The target is the molybdopterin synthase sulfur carrier subunit from Thermoplasmata.

Target sequence: MKVKLRFYSAHREIVGTREMEIEIEEKATIKDVMRKLIERYPGLRELENSTLYSLNHKYAKGDEELKDGDELAIFPPVEGG

Starting nanobody, numbered sequentially along the chain: EVQLVESGGGLVQPGGSLRLSCAASGRISNVYQMGWYRQAPGKGRELVAGINAVGEPIGYADSVKGRFTISRDNAKNTLYLQMNSLRPEDTAVYYCAFLILEEEDDDWEPKNYWGQGTLVTVSS

Predicted starting complex, target first:
Amino acid sequence: MKVKLRFYSAHREIVGTREMEIEIEEKATIKDVMRKLIERYPGLRELENSTLYSLNHKYAKGDEELKDGDELAIFPPVEGG
Amino acid sequence: EVQLVESGGGLVQPGGSLRLSCAASGRISNVYQMGWYRQAPGKGRELVAGINAVGEPIGYADSVKGRFTISRDNAKNTLYLQMNSLRPEDTAVYYCAFLILEEEDDDWEPKNYWGQGTLVTVSS
């Protein structure tokens, strides 16, 4: 199944693009996708634990299963001063 | 436009308590993270406590663990920081921040909003 990824700020800089489409296995979760991204883009590893997710424009914790045609935004948290 | 206003700061003796509030107004939707930060004189701004969109605390600075509690109103748009057992080193300007995902030009952008700050002074 196919999902659309969108990247912001530090995640966008590391991946090198604003968005991409990726094929994933059935019942893959958001965190499964993030682990695959880290394999391809190792710089994301340091951001993993602080990464925020938006699934179809709604807050997602990361345990949610993805469906065909989903849109997933991936971005960093609020930074201090 | 989202506006954040902190309140509840003031002068308190060591060992005292204060409760800070952060009221948000304007177009409040898609809040992803909220937090309290502080900046002491001559120092950088540091994270004090964070909370996610479903009301789960995501972390506390080591210096405040066990003394401070972050929470939010279930009606949303109001963030709290309960500060107990206050110490002189807690003296700082306290700021709240919201991270909101907003639609701009047929795209969605994360935005950080900050309040103006409320002063907390812990002194005899």

All structures and binding effects described here were predicted by computer, not measured in a laboratory.

## Candidate 1: Y32→F

Bearing Y32→F, the binder was predicted to bind more strongly than the starting design. In CDR1, the tyrosine had hydrogen-bonded to target S54 and packed against S54, K58, Y59 and F75. Phenylalanine kept that packing without the hydroxyl, and binder L101 gained contact with target H57. The ring apparently mattered more than the hydrogen bond, which may not have repaid the cost of taking a polar group out of water. This design became the incumbent, the best so far and the base for further edits.

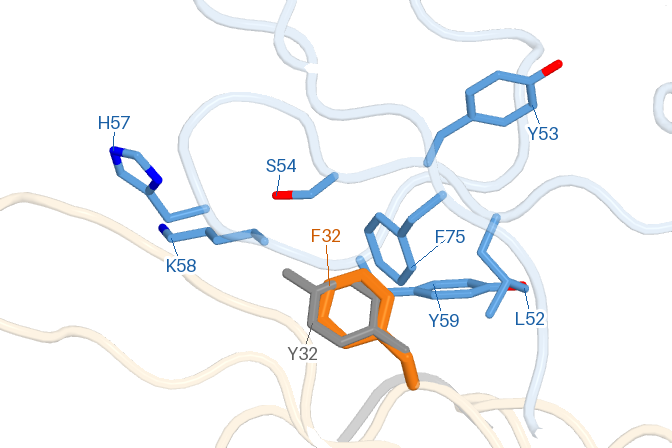
Y32→F beside target S54, K58, Y59 and F75, with the old side chain gray, the new one orange and target residues blue. In every panel, a dashed line is a polar contact in that particular model; the text follows the consensus of the predictions, so the two can differ.

## Candidate 2: N112→F

The computed verdict on N112→F was reduced binding. This CDR3 asparagine had rested against target V78, whereas phenylalanine met E79. Binder Q33 also lost its contact with target P77 and its hydrogen bond to the V78 backbone, and binder Y37 stopped packing against V78. The bulky ring probably disturbed the hold on the target's tail. The edit was dropped.

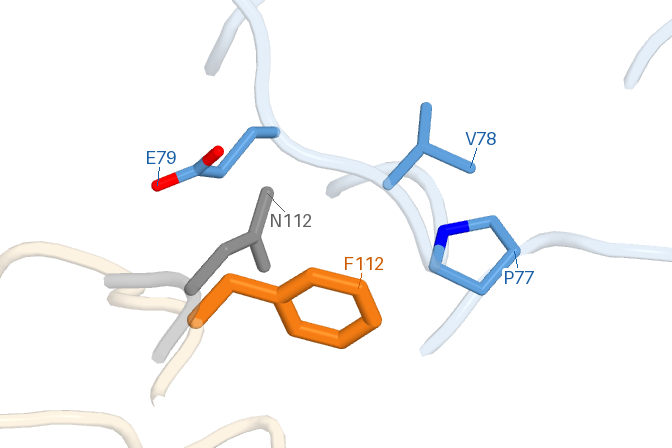
N112→F near target P77, V78 and E79.

## Candidate 3: F32→L + L99→T + P110→S

When F32→L + L99→T + P110→S was introduced into the incumbent, predicted binding declined steeply. Binder F32 and the CDR3 residues L99 and P110 had all touched target F75. Smaller or more polar replacements plausibly weakened this hydrophobic cluster, but the variant could not be placed reliably on the target, and no edit could be blamed individually. The incumbent stayed.

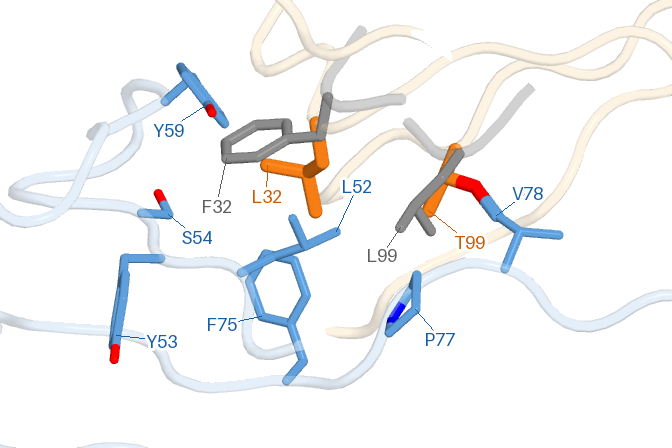
F32→L and L99→T with target L52, Y59, F75 and P77.

## Candidate 4: N52→Y

With N52→Y, the binder ranked alongside the incumbent in predicted binding. The CDR2 asparagine had only grazed target Y59. Tyrosine reached target L52, but binder Q33 lost its own contact there, and binder A53 lost target Y59. The gain and losses seemed to cancel, and the edit was not kept.

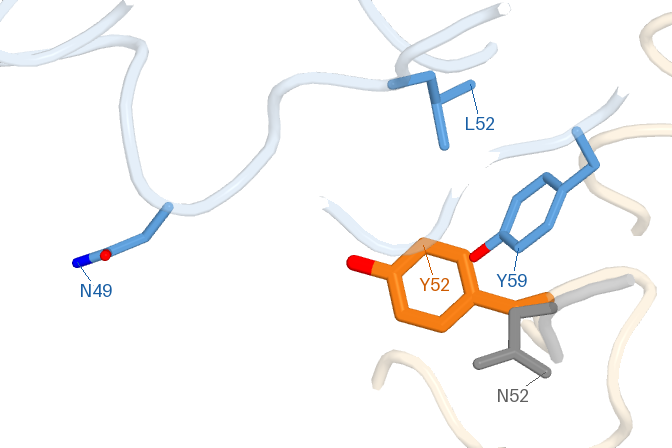
N52→Y near target N49, L52 and Y59.

## Candidate 5: F32→G + L99→W + D107→Y

Versus the incumbent, F32→G + L99→W + D107→Y was predicted to be much the weaker binder and was discarded. It removed the ring at binder position 32, put a large indole where leucine had fitted against target L52, F75 and P77, and erased the CDR3 charge paired with target R6. Any of these could have hurt, and no dependable model of the complex emerged.

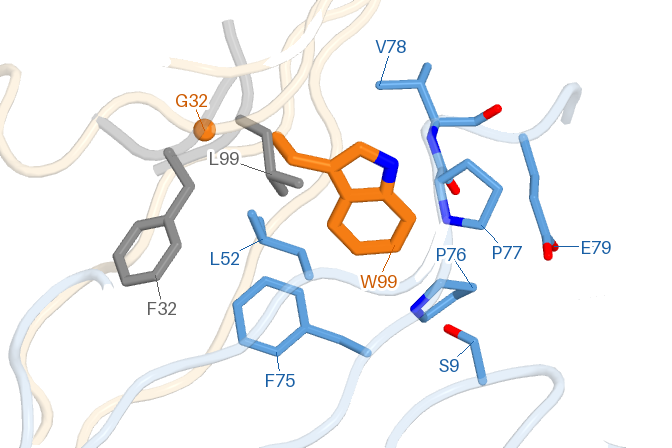
L99→W and F32→G with target L52, F75, P77 and V78.

## Candidate 6: A53→Q

Carrying A53→Q, the binder was expected to bind less strongly. Both residues at this CDR2 position touched target Y59, but with glutamine present, neighboring binder V54 no longer did. The longer, polar side chain may have spoiled the loop's close fit against that ring, so alanine stayed.

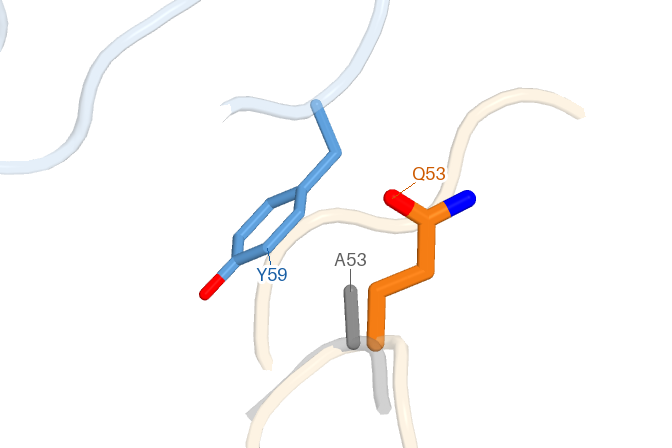
A53→Q beside target Y59.

## Candidate 7: F32→T

For F32→T, the predicted verdict was greatly reduced binding. Phenylalanine had lain against target S54, K58, Y59 and F75, while the threonine variant had no clear binding position. A short, branched, polar side chain probably could not cover the same surface. Made alone, this edit showed how sensitive the position was, and F32 was retained.

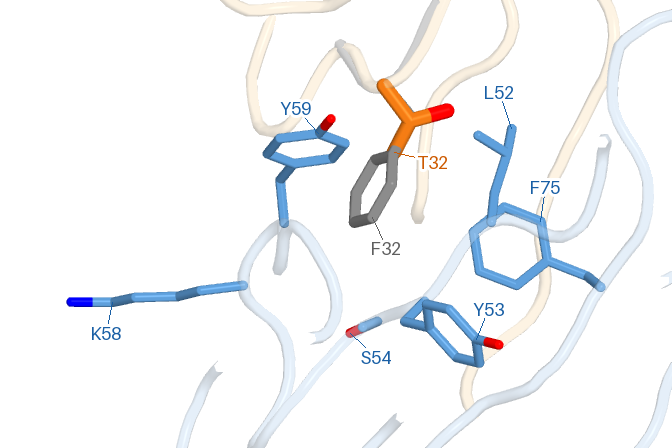
F32→T among target S54, K58, Y59 and F75.

## Candidate 8: F32→S + W108→I + P110→M

When F32→S + W108→I + P110→M entered the incumbent, computed binding fell sharply. In CDR3, W108 had hydrogen-bonded to target H57 and, through backbone, to Y8, while P110 had nestled against target Y8 and F75. The new arrangement was too uncertain to read. Losing binder F32 might alone explain the fall, so this rejected candidate said little about the other positions.

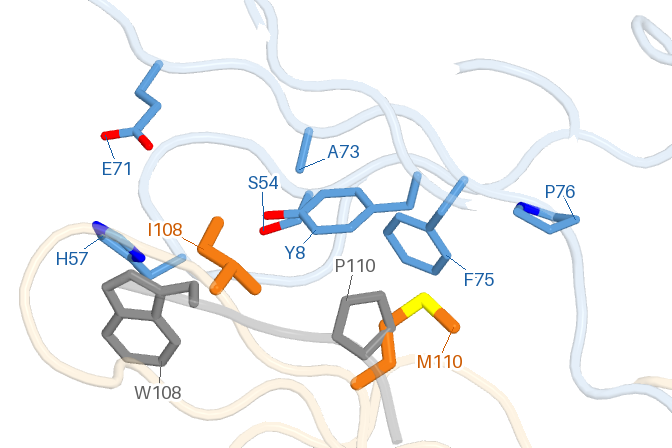
W108→I and P110→M near target Y8, H57 and F75.

## Candidate 9: L101→F

With L101→F, the binder ranked far above the incumbent in predicted binding. The CDR3 leucine had contacted only target H57. Phenylalanine kept that contact and extended to target Y8, S54, A73 and F75, while binder framework residue R45 gained a backbone-to-backbone hydrogen bond with target G81. The broad, flat ring likely filled an aromatic-lined space that leucine had left partly empty, right next to the patch covered by binder F32. This became the incumbent.

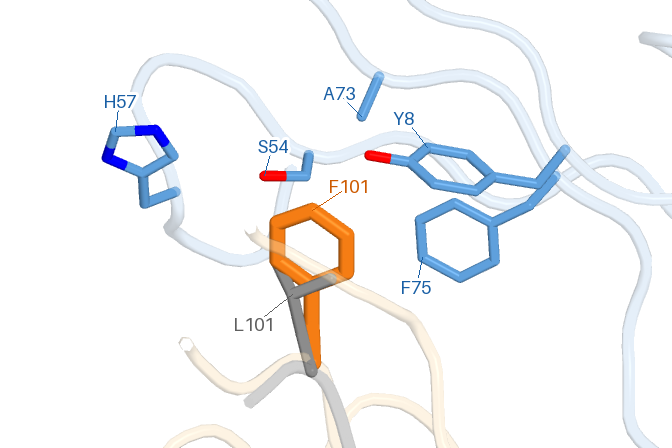
L101→F among target Y8, S54, H57, A73 and F75.

## Candidate 10: Q33→N + E56→W + F101→I

Against the incumbent, Q33→N + E56→W + F101→I was modelled as a far weaker binder. The edits shortened the CDR1 side chain that bonded to the target's V78 backbone, removed a CDR2 charge paired with target K61, and took away the newly added ring. Without a trustworthy structure or separate tests, their effects could not be untangled. None was kept.

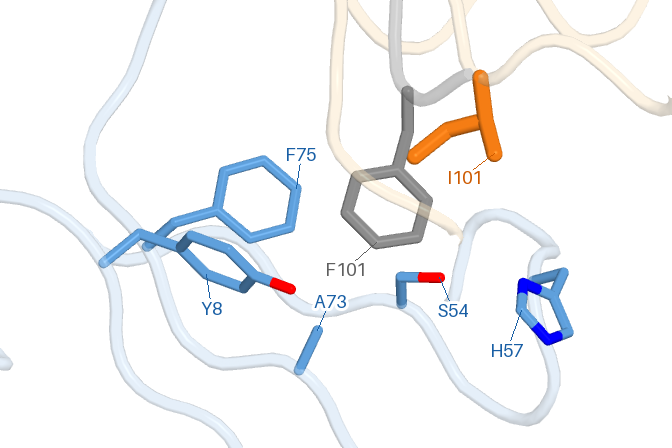
F101→I with target Y8, S54, H57, A73 and F75.

## Candidate 11: V54→D

Bearing V54→D, the binder had essentially unchanged predicted affinity. Aspartate leaned on target Y59 as valine had, suggesting that this CDR2 position did not need a hydrophobic residue. In the binder framework, W114 gained contact with target E79 and R45 lost its bond to target G81. The incumbent stood.

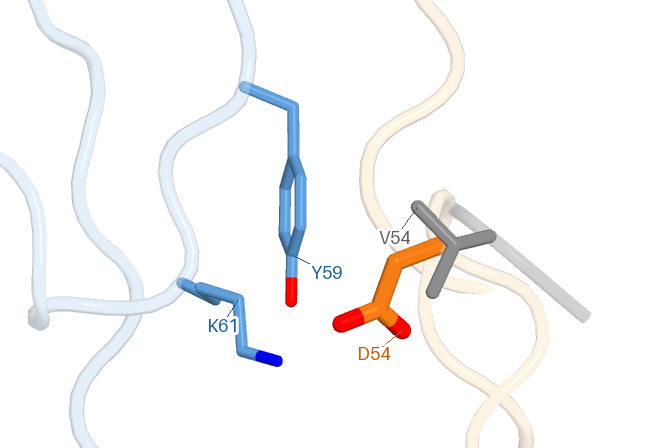
V54→D near target Y59 and K61.

## Candidate 12: E104→I

The computed verdict on E104→I was unchanged binding. Neither residue at this CDR3 position made lasting contact with the target, so the added hydrophobic surface presumably had nothing to bury itself against. The edit was left behind.

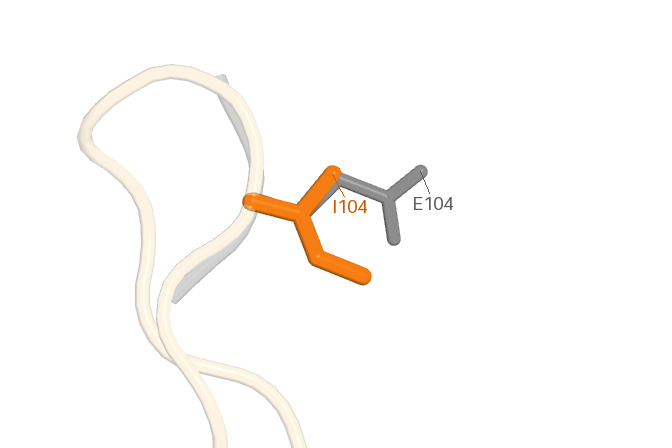
E104→I, with no target residue close enough to draw.

## Candidate 13: F32→R + V54→F + F101→P

Once F32→R + V54→F + F101→P was introduced, predicted binding dropped far below the incumbent's. Binder F32 and F101 had shared target S54 and F75, and binder V54 had touched target Y59. Where the variant would sit was unresolved. Trading the central rings for a charge and a backbone-constraining proline was a plausible cause, though the edits were not separated. All were rejected.

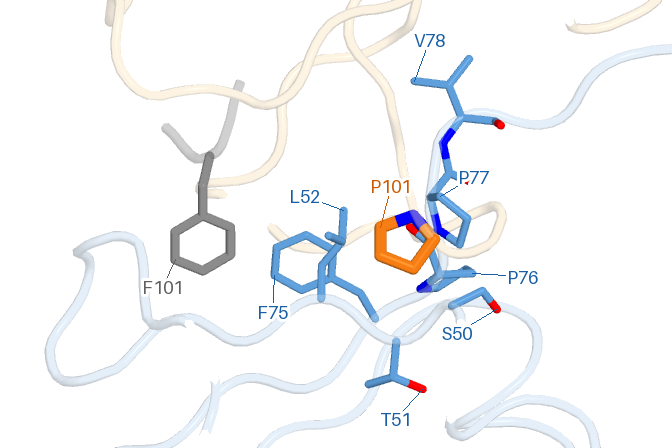
F101→P, with the variant laid onto the earlier design's pose, near target L52, F75, P77 and V78.

## Candidate 14: F32→I

With F32→I, the binder ranked far below the incumbent in computed binding. Isoleucine still met target Y59 and F75 and picked up L52, but gave up Y53, S54 and K58. Binder N52 gained a hydrogen bond to target Y59, while binder R45 and L99 lost target G81 and L52, respectively. Hydrophobicity alone seemed insufficient without the ring's reach and flat shape. F32 stayed.

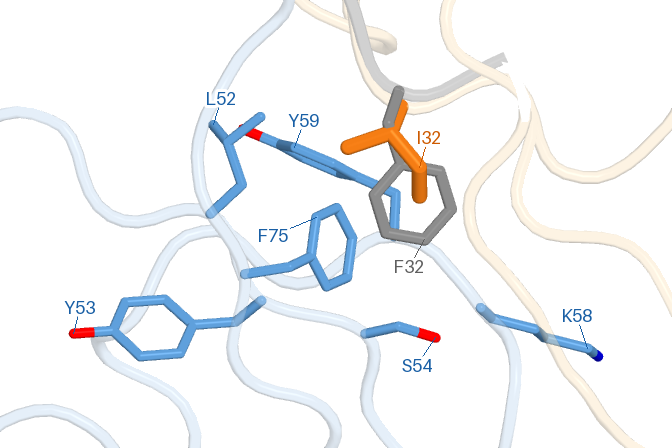
F32→I among target L52, Y53, S54, K58, Y59 and F75.

## Candidate 15: F32→I + F101→M + N112→D

Versus the incumbent, F32→I + F101→M + N112→D was the weaker predicted binder. Isoleucine packed as in the previous candidate. Methionine held target S54 and F75 but not Y8, H57 or A73, and aspartate settled against target V78, which asparagine had only brushed. Binder Q33 lost its bond to the target's V78 backbone, and binder E56 its salt bridge with target K61. The decline was milder than with F32→I alone, for reasons the contacts did not make clear. The incumbent remained.

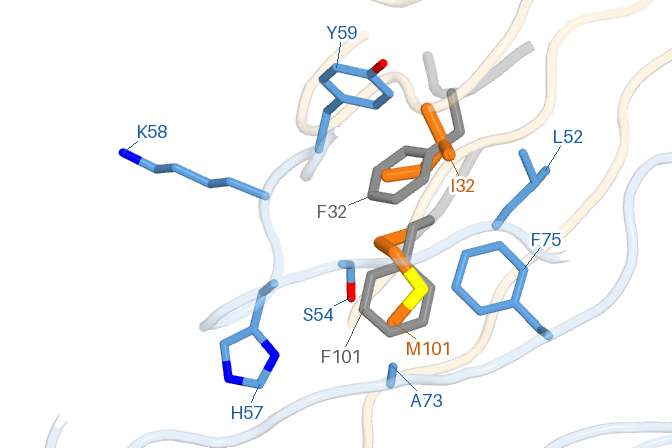
F32→I and F101→M with target S54, H57, Y59, A73 and F75.

## Candidate 16: I28→V + V54→D + N112→A

Carrying I28→V + V54→D + N112→A, the binder was predicted to bind more strongly. Position 28 in CDR1 made no stable target contact before or after. Binder D54 touched target K61 as well as Y59, A112 sat against target V78, and Y37 gained target E79. Binder E56 lost its salt bridge with K61, and L99 its contact with target L52.

Alanine may have fitted neatly beside the target's tail, and aspartate may have suited the nearby lysine. However, V54→D alone had been neutral and the other edits were never isolated, so the credit belonged to the set, which formed the new incumbent.

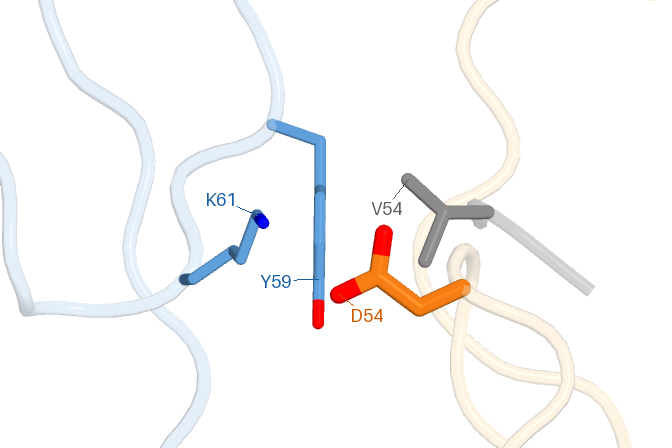
V54→D beside target Y59 and K61.

## Candidate 17: I58→L + D107→S + E109→G

The verdict on I58→L + D107→S + E109→G was about the same predicted binding. Leucine in CDR2 preserved isoleucine's contact with target P77. In CDR3, serine gave up the salt bridge with target R6, and glycine kept only a trace of glutamate's contact with target Y8. Those acidic side chains seemed dispensable, although the edits could have offset one another. They were not adopted.

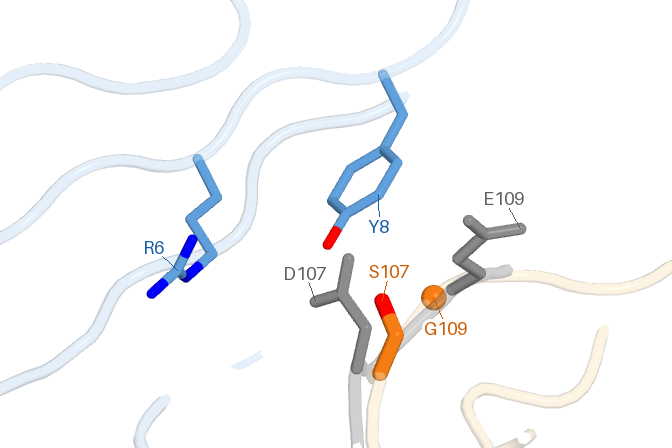
E109→G and D107→S near target R6 and Y8.

## Candidate 18: D107→E

When D107→E was introduced into the incumbent, modelled binding held steady. The longer acid formed a salt bridge with target R18 in place of R6. Surface ion pairs compete with water and often add little, which may explain why the choice of partner hardly mattered. Aspartate stayed.

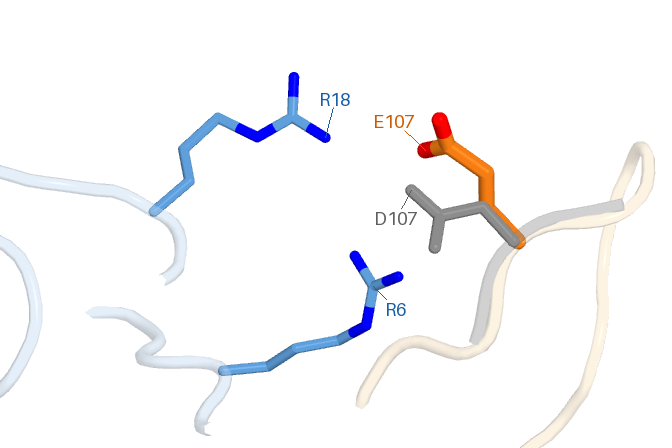
D107→E with target R6 and R18.

## Candidate 19: D54→P

With D54→P, the binder ranked level with the incumbent in predicted affinity. Proline kept the contact with target Y59 and lost the one with K61, suggesting that a negative charge here was not essential. The edit was not carried forward.

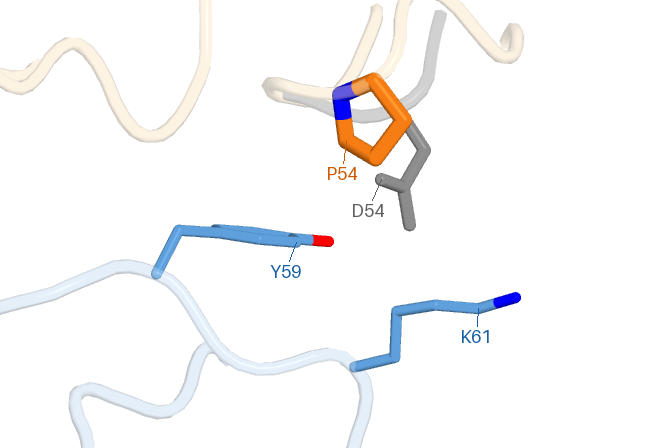
D54→P near target Y59 and K61.

## The final design and what the predictions favor

Candidate 16 was the best overall, carrying I28→V + Y32→F + V54→D + L101→F + N112→A. It was predicted to bind far better than the start, and its interface was modelled with confidence.

Final sequence: EVQLVESGGGLVQPGGSLRLSCAASGRVSNVFQMGWYRQAPGKGRELVAGINADGEPIGYADSVKGRFTISRDNAKNTLYLQMNSLRPEDTAVYYCAFLIFEEEDDDWEPKAYWGQGTLVTVSS

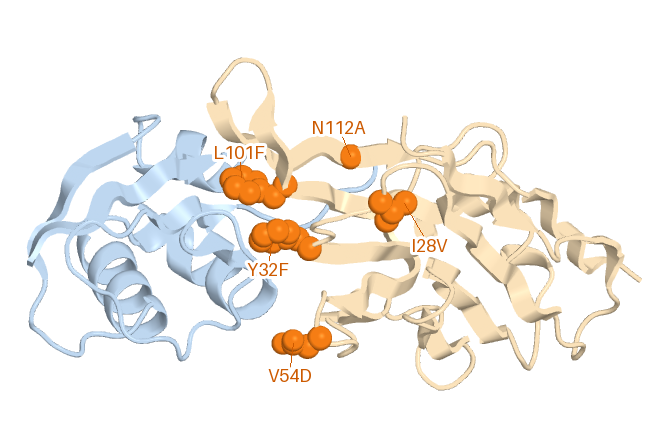
The whole final complex, with the target pale blue, the binder pale orange and side chains that differ from the start as orange spheres.

Above all, the predictions favor phenylalanine at binder positions 32 and 101. Both rings meet target S54 and F75, with F32 extending toward Y53, K58 and Y59, and F101 toward Y8, H57 and A73. Binder L99, W108 and P110 surround this core and seem worth keeping, though none was edited alone.

Along the target's tail, the favored design has binder Q33 and Y37 hydrogen-bonded to the V78 backbone and a small residue at binder position 112. Beside target Y59, binder position 53 prefers alanine to glutamine, while 54 accepts valine, aspartate or proline. The binder's charges at 104, 107 and 109 appear to matter little.

The predictions argue against replacing the ring at 32, even with a hydrophobic side chain such as isoleucine, against giving up the ring at 101, and against adding bulk at 53 or 112.